Biochemist: The target is a CBM6 domain-containing protein from Gammaproteobacteria.

Target sequence: MTWTVAVPKAGEYQLRLFFNAQWGGKKNTLVVNGGEPVQVDFPQTGEAGEEKVIPVTLQKGNNSISFGKAPNDWGYMFVKWIKIAAK

Starting minibinder: QEYILSKGDLFIFSPPPPGVTERIPFPPSFREKMYELAEELEKMEEAEDIKIDEKENVLSFRFSKPVSGPFYFNFNNNSRRRQ

This is the structural model for those sequences.
Amino acid sequence: MTWTVAVPKAGEYQLRLFFNAQWGGKKNTLVVNGGEPVQVDFPQTGEAGEEKVIPVTLQKGNNSISFGKAPNDWGYMFVKWIKIAAK
Amino acid sequence: QEYILSKGDLFIFSPPPPGVTERIPFPPSFREKMYELAEELEKMEEAEDIKIDEKENVLSFRFSKPVSGPFYFNFNNNSRRRQ
Repeated sequence: MTWTVAVPKAGEYQLRLFFNAQWGGKKNTLVVNGGEPVQVDFPQTGEAGEEKVIPVTLQKGNNSISFGKAPNDWGYMFVKWIKIAAK
Repeated sequence: QEYILSKGDLFIFSPPPPGVTERIPFPPSFREKMYELAEELEKMEEAEDIKIDEKENVLSFRFSKPVSGPFYFNFNNNSRRRQ
């Protein structure tokens, strides 16, 4: 999945996700602005889920954020919300 | 300042290779979403052997052909109409 997010200033931001991994940890790949893919671990959670915070560097104006499985991988993850927060 | 990318129950799903059975356990609170996904899978000609284990809240299925993914389902309809 890919989102476009516009920010007023370049700098460090936080990609924040609230996820559920009750039945085991998950791994997903993050790509920001077509950069180097980063594998992110999502440890097993309780039923209520947990927040994950990932630092990201964004440019002024539009930014592309891509999140999902690597090309040769498959699986799923339940997510309640995803947002970008200024640090 | 926050920039909302997604709100509501989002399901990120990348399809398995053809012939591989996927099993997705759903939290009990997502039981209706499990049936919604099964309904969407039944619309796909590639999806087969779609089964629901209601006791365990598990949806299982497989694809007969490669399916392009990923799929992103927003199961929550809390978005408002413009008023």

Structural biologist: All the structures and binding outcomes here are computed predictions, not measurements.

Biochemist: Is the binder's S14A mutant worse at binding than the starting design, our reference?

Structural biologist: Yes, it is predicted to be worse. Binder S14 lies against target K69 and W74 and makes a backbone hydrogen bond with G75. The mutant cannot be placed reliably, so a role for the missing hydroxyl is only an inference. The reference changes only when a mutant beats it.

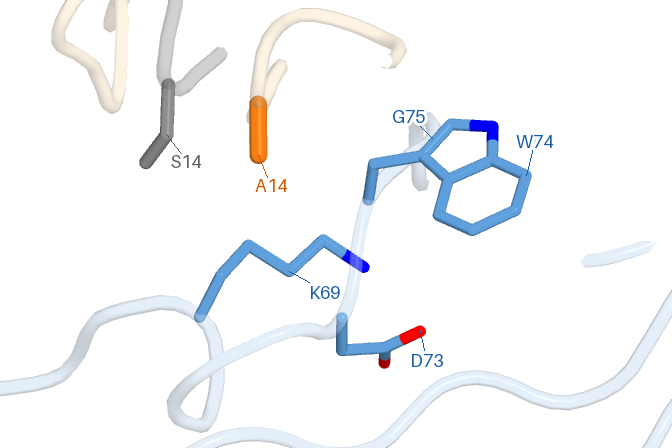
S14A near target K69, W74 and G75, with the old side chain gray, the new one orange and target residues blue. These views use one predicted model apiece and draw its polar contacts as dashes; only those that persist from model to model count as bonds in the text.

Biochemist: I'm deciding whether to order L5W/F26L. Does it bind better or worse?

Structural biologist: Worse; predicted binding drops. L5, in the binder's first strand, nestles among target W3, V5, I82, K83 and I84, while binder loop residue F26 meets target F78. Tryptophan may be too bulky, but there is no dependable bound structure, and either mutation could be responsible.

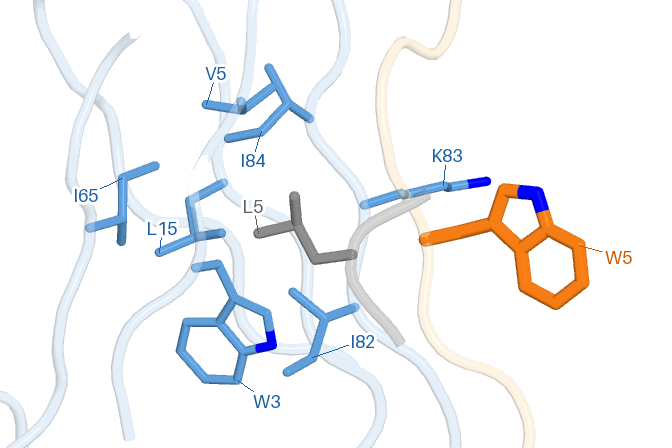
L5W beside target W3, V5, I82 and I84.

Biochemist: So if I introduce F11M/S14H/R23V, does binding go down?

Structural biologist: Yes, it is expected to drop. On the binder's second strand, F11 rests against target Y76 and F78, and S14 against W74; third-strand R23 only grazes target Y76. The mutant's placement is uncertain, so contacts cannot explain the loss.

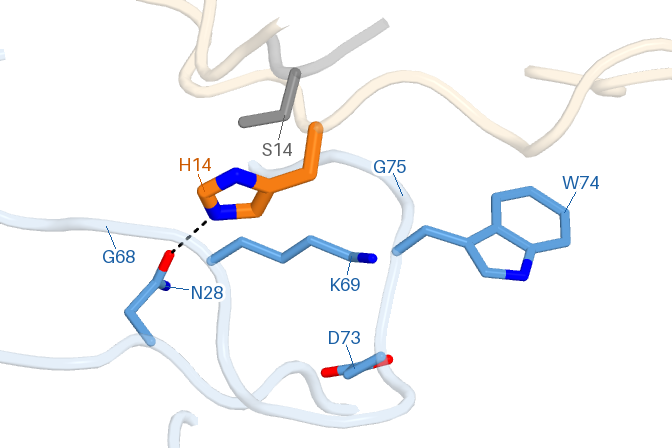
S14H near target K69, D73 and W74.

Biochemist: Is F11V/I12T/S14I worse than the reference?

Structural biologist: Yes, it is predicted to be worse, again without a reliable placement. Binder I12 normally pairs with target M77's backbone and touches V79. All three replacements generally suit strands, but they remove a ring, add polarity beside a hydrophobic residue and enlarge the serine. Any of these could matter.

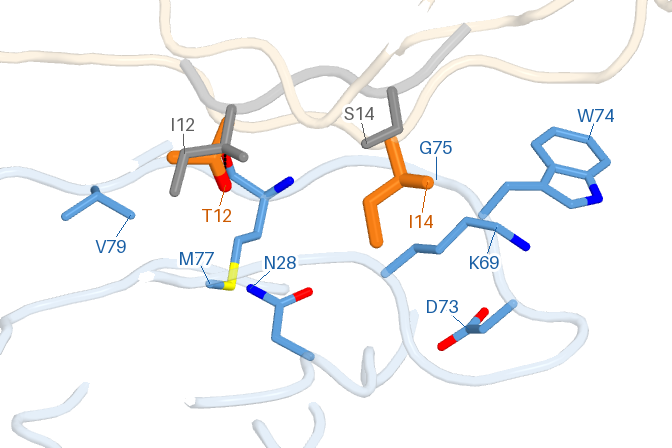
S14I and I12T near target W74, G75, M77 and V79.

Biochemist: I might order L5Y. Better or worse?

Structural biologist: Neither; predicted binding is about the same. Tyrosine keeps only the contact with target K83, giving up leucine's hydrophobic contacts and backbone bond to I82. Binder I4 gains a backbone bond with target I84, which may compensate. Leucine stays.

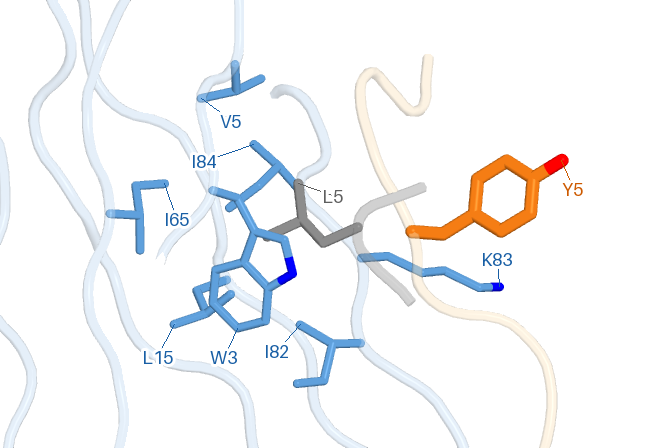
L5Y beside target W3, I82, K83 and I84.

Biochemist: If I introduce E2R/G8D, does binding go down?

Structural biologist: No, it holds steady in the prediction. First-strand E2 loses its salt bridge with target K83, and arginine brings positive charge near target R16 and K83. Replacing loop residue G8 removes a backbone bond with target K80, though binder F30 now meets that lysine. Neither original bond seems essential.

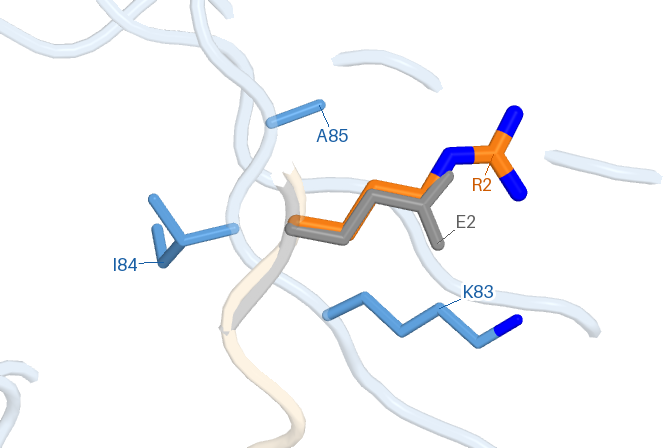
E2R beside target K83, I84 and A85.

Biochemist: Is F11L/P70N worse than the reference?

Structural biologist: No, it is predicted to be better, and becomes the reference. Binder L11 retains target Y76 and F78, which also gain contacts from binder F13 and F75, respectively. Loop residue P70 has no consistent partner, whereas asparagine hydrogen-bonds to target N28 and G68's backbone and lies against K69. Its amide plausibly suits this polar patch, but neither mutation is tested alone.

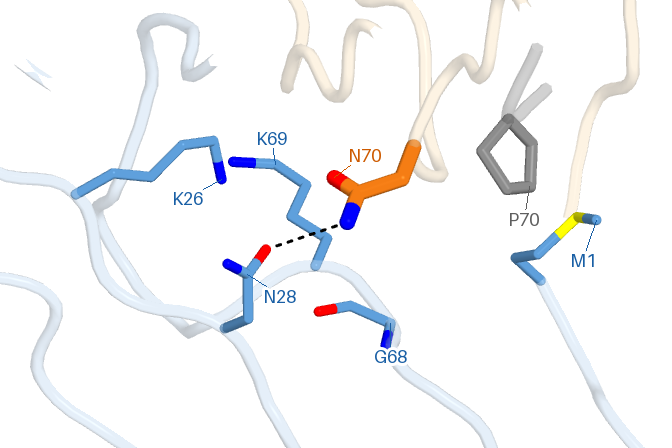
P70N near target N28, G68 and K69.

Biochemist: Before I order P16I/P25I, does it bind better or worse?

Structural biologist: Worse; modelled binding drops. Binder loop position 16 loses target W74. Third-strand position 25 keeps target W23 and trades packing against Y76 for a hydrogen bond from its own backbone. Binder S14 also loses the reference's hydrogen bond to target K26. The rigid prolines may hold this region in shape.

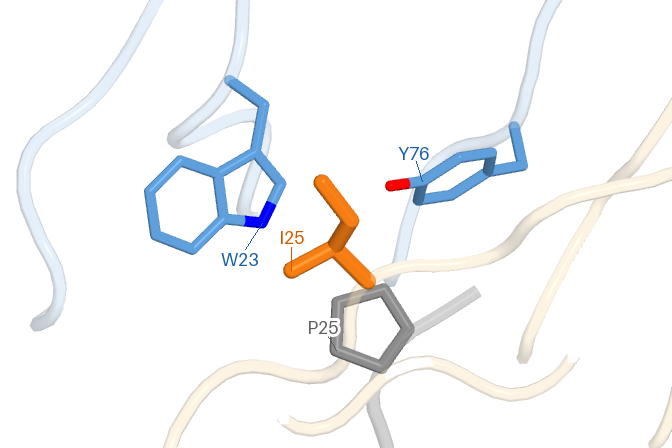
P25I beside target W23 and Y76.

Biochemist: So with S14N, does binding go down?

Structural biologist: Yes, it is predicted to drop. Asparagine keeps target W74 and G75 and reaches K69 and D73's backbone, but loses the K26 bond. Binder N70 also loses its bond to target G68. The longer side chain may disturb its surroundings.

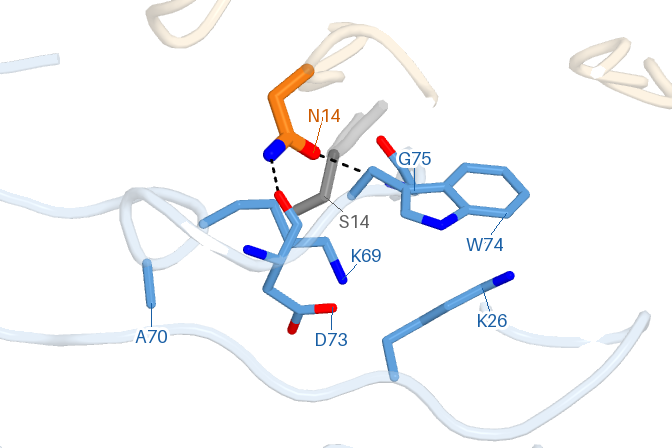
S14N near target K26, K69, D73 and W74.

Biochemist: Is S14L/P25M worse than the reference?

Structural biologist: Yes, its predicted binding is weaker. Binder L14 touches target K69 but gives up K26, W74 and the G75 backbone bond, and binder P16 loses W74 too. Methionine at 25 behaves much like isoleucine there. Leucine seems ill-suited to serine's hydrogen-bonding role, though both mutations may contribute.

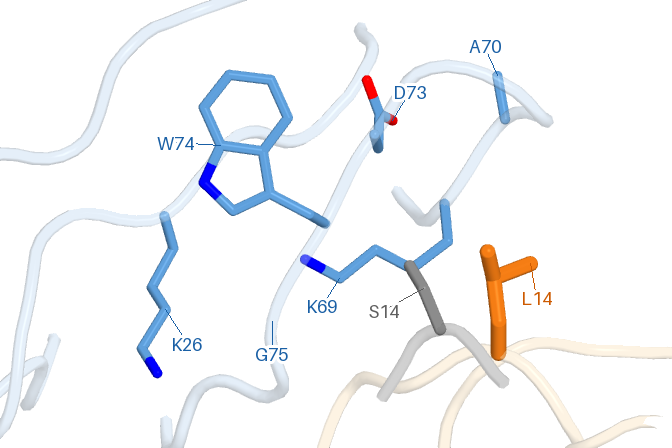
S14L near target K26, K69, W74 and G75.

Biochemist: I'm considering G8E. Better or worse?

Structural biologist: Neither; it is predicted to be about the same. Like aspartate, glutamate in this loop only brushes target V79 and K80 and loses the K80 backbone bond, which again looks dispensable.

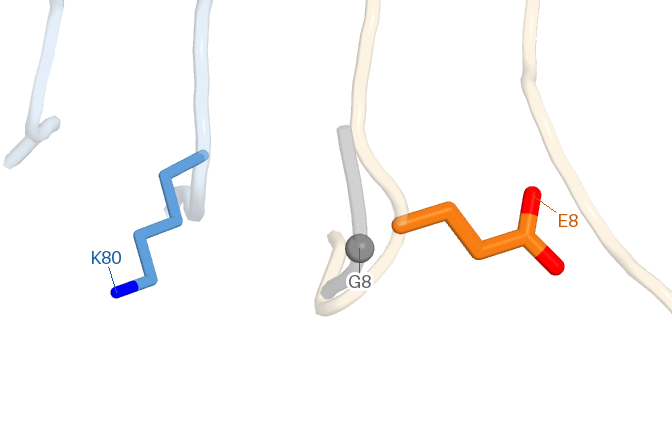
G8E beside target K80.

Biochemist: If I introduce L5I/R81Q, does binding fall?

Structural biologist: No, computed binding holds steady. Isoleucine, similarly sized and hydrophobic, preserves leucine's contacts and its backbone bond with target I82. Binder loop position 81 has no lasting target contact either way. Neither mutation is kept.

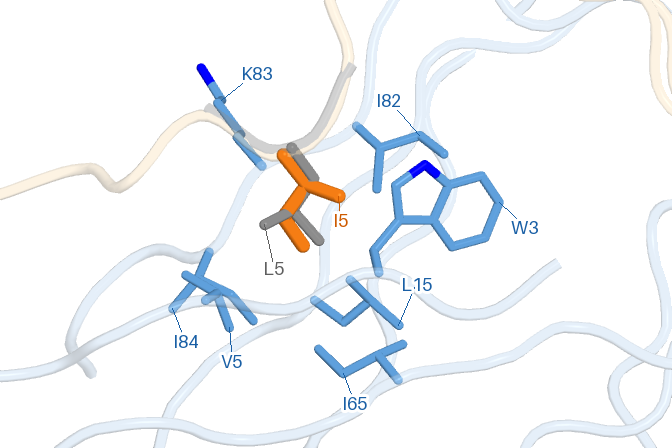
L5I among target W3, V5, I82 and I84.

Biochemist: Is L5S/N70L/Y72R worse than the reference?

Structural biologist: Yes, it is predicted to be far worse. Serine at 5 abandons the hydrophobic patch and the backbone bond with target I82. Leucine at 70 loses the hydrogen bonds to target N28 and G68. In the binder's sixth strand, R72 still touches target M1 but lacks tyrosine's bonds to the M1 and F67 backbones. These losses cannot be weighed separately.

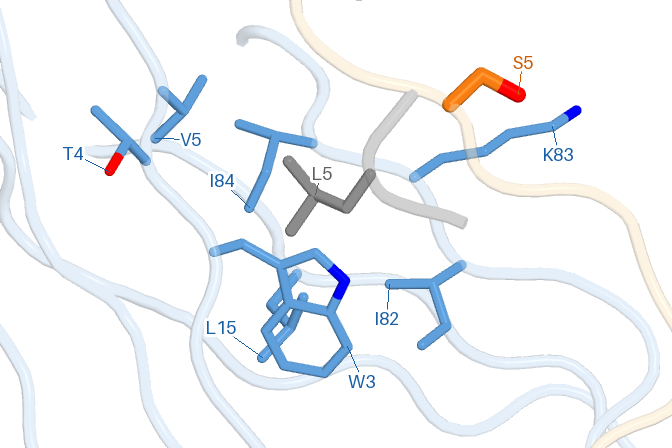
L5S near target W3, V5, I82 and K83.

Biochemist: Suppose I order S14N/L59I. Does it bind better or worse?

Structural biologist: Worse; expected binding drops. Fifth-strand position 59 has no regular target partner before or after. Binder N14 keeps the target K26 bond this time, so losing it cannot be asparagine's whole problem. Binder N70 again loses its bond to target G68, shifting to K69's backbone.

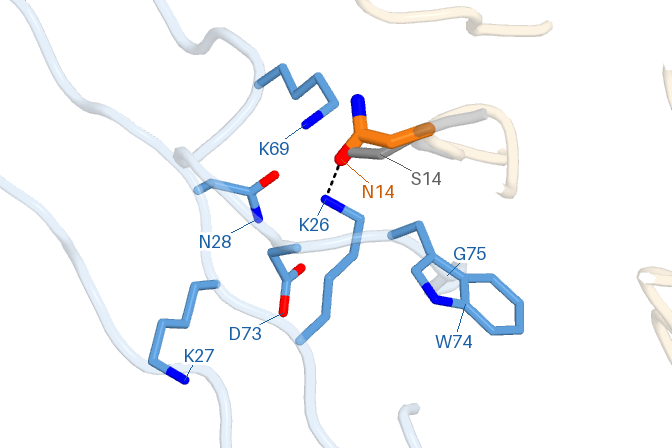
S14N near target K26, K69, W74 and G75.

Biochemist: And with L5F/E22D, does binding go down?

Structural biologist: Yes, it drops in the prediction. Phenylalanine keeps only target K83, losing the hydrophobic patch and I82 backbone bond. Third-strand D22 settles against target W74, which glutamate only skims. The ring may fit poorly, but tyrosine loses the same contacts without a penalty, so the cause is unclear.

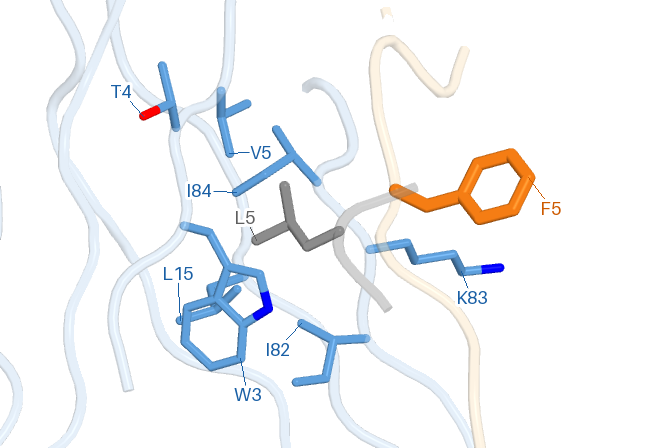
L5F beside target W3, I82 and K83.

Biochemist: Is I4L/K7R worse than the reference?

Structural biologist: No, it is predicted to be equivalent. First-strand position 4 loosens its contact with target K83, while loop position 7 stays positive and only brushes target K80. These conservative changes seem to matter little.

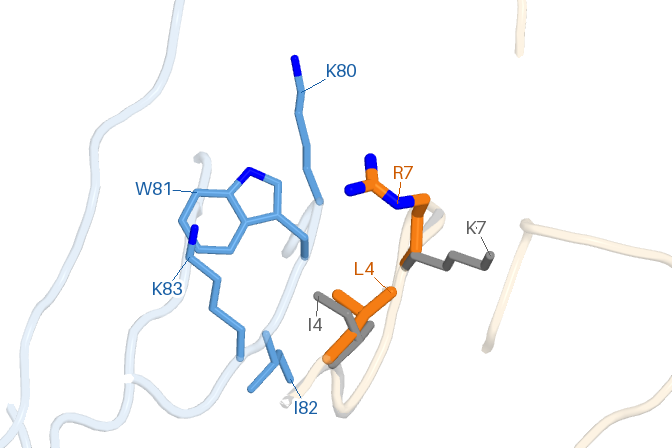
I4L and K7R near target K80, W81 and K83.

Biochemist: I'm weighing S6Q/K7P/N78G. Better or worse?

Structural biologist: Better; predicted binding improves, and all three enter the reference. First-strand Q6 keeps serine's backbone pairing with target I82, and its longer side chain can reach W3, adding a hydrogen bond. Binder L10 also gains target W3, while binder G8 loses its K80 bond. Binder position 7 remains peripheral and 78 has no consistent contact, but proline and glycine could reshape their loops, so glutamine cannot take sole credit.

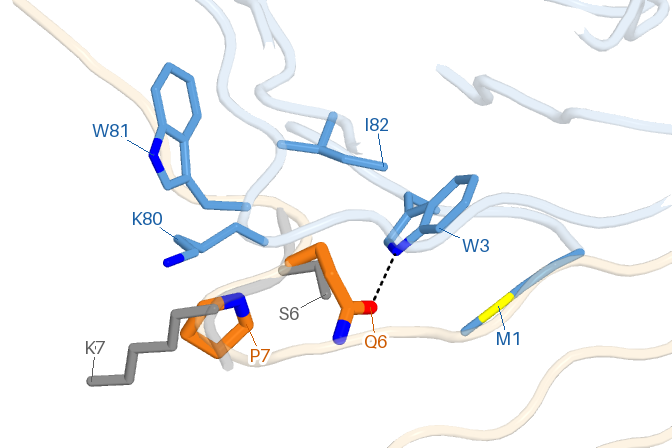
S6Q and K7P near target W3, K80 and I82.

Biochemist: So if I introduce F13I, does binding go down?

Structural biologist: No, it is predicted to go up, and F13I joins the reference. Phenylalanine leans on target Y76, whereas isoleucine only grazes G75 and Y76; binder E22 gains contact with target G75. The contacts hardly explain the gain. Perhaps a beta-branched residue steadies the second strand.

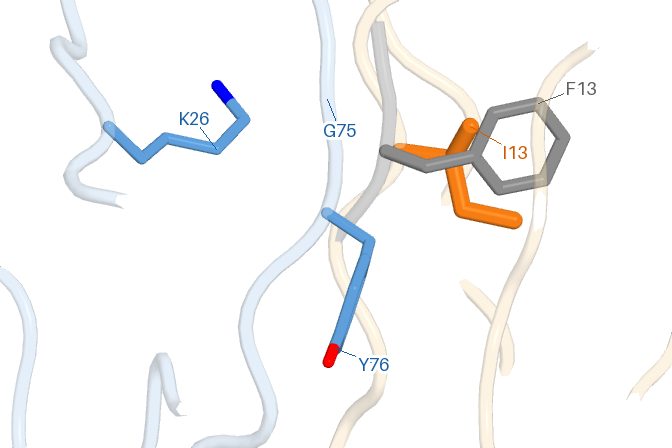
F13I near target K26, G75 and Y76.

Biochemist: Is D9P/S14N/I50V worse than the reference?

Structural biologist: Yes, predicted binding is far worse. In the binder's loops, position 9 still skims target V79 and K80, and 50 still lacks a regular partner. Binder N14 trades the target K26 hydrogen bond for one to K27's backbone, and binder F26 loses target F78. Asparagine already looks unfavorable, and proline may strain the approach to the second strand, but their shares are unknown.

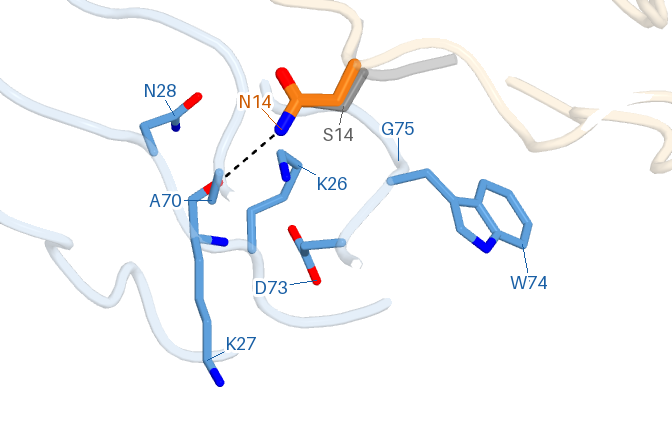
S14N near target K26, K27, W74 and G75.

Biochemist: Which design comes out best overall?

Structural biologist: The one carrying S6Q/K7P/F11L/F13I/P70N/N78G. It is predicted to bind far better than the start, with a confidently modelled interface.

Its sequence: QEYILQPGDLLIISPPPPGVTERIPFPPSFREKMYELAEELEKMEEAEDIKIDEKENVLSFRFSKPVSGNFYFNFNNGSRRRQ

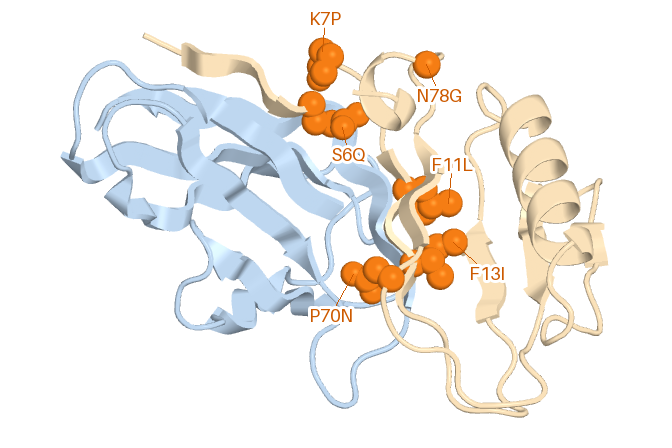
The final complex, with the target pale blue, the binder pale orange and side chains that differ from the start as orange spheres.

Biochemist: What does this target want from a binder?

Structural biologist: The predictions favor backbone pairing along two strands: binder Y3, L5 and Q6 with target I84 and I82, and binder L10, I12 and S14 with target V79, M77 and G75. Leucine or isoleucine at 5 fits the hydrophobic patch, isoleucine beats phenylalanine at 13, and every mutant replacing serine at 14 fares worse.

They also favor nonpolar cover for the target's aromatics: binder P16, P17 and V20 on target W74, and binder L11, I24, P25, F26, P27 and F75 across target W23, Y76 and F78. Polar groups complete the fit, with binder Q6 bonding to target W3 and binder Y72 to the target's M1 and F67 backbones. Q6, L11 and N70 are supported only in combinations, and N70 ends up simply resting against target K69.

The predictions argue against replacing S14, removing the prolines at 16 and 25 together, or stripping the contacts at 5, 70 and 72 at once. Aromatic rings at 5 bring no predicted gain, while the charge changes at 2 and 8 appear tolerated.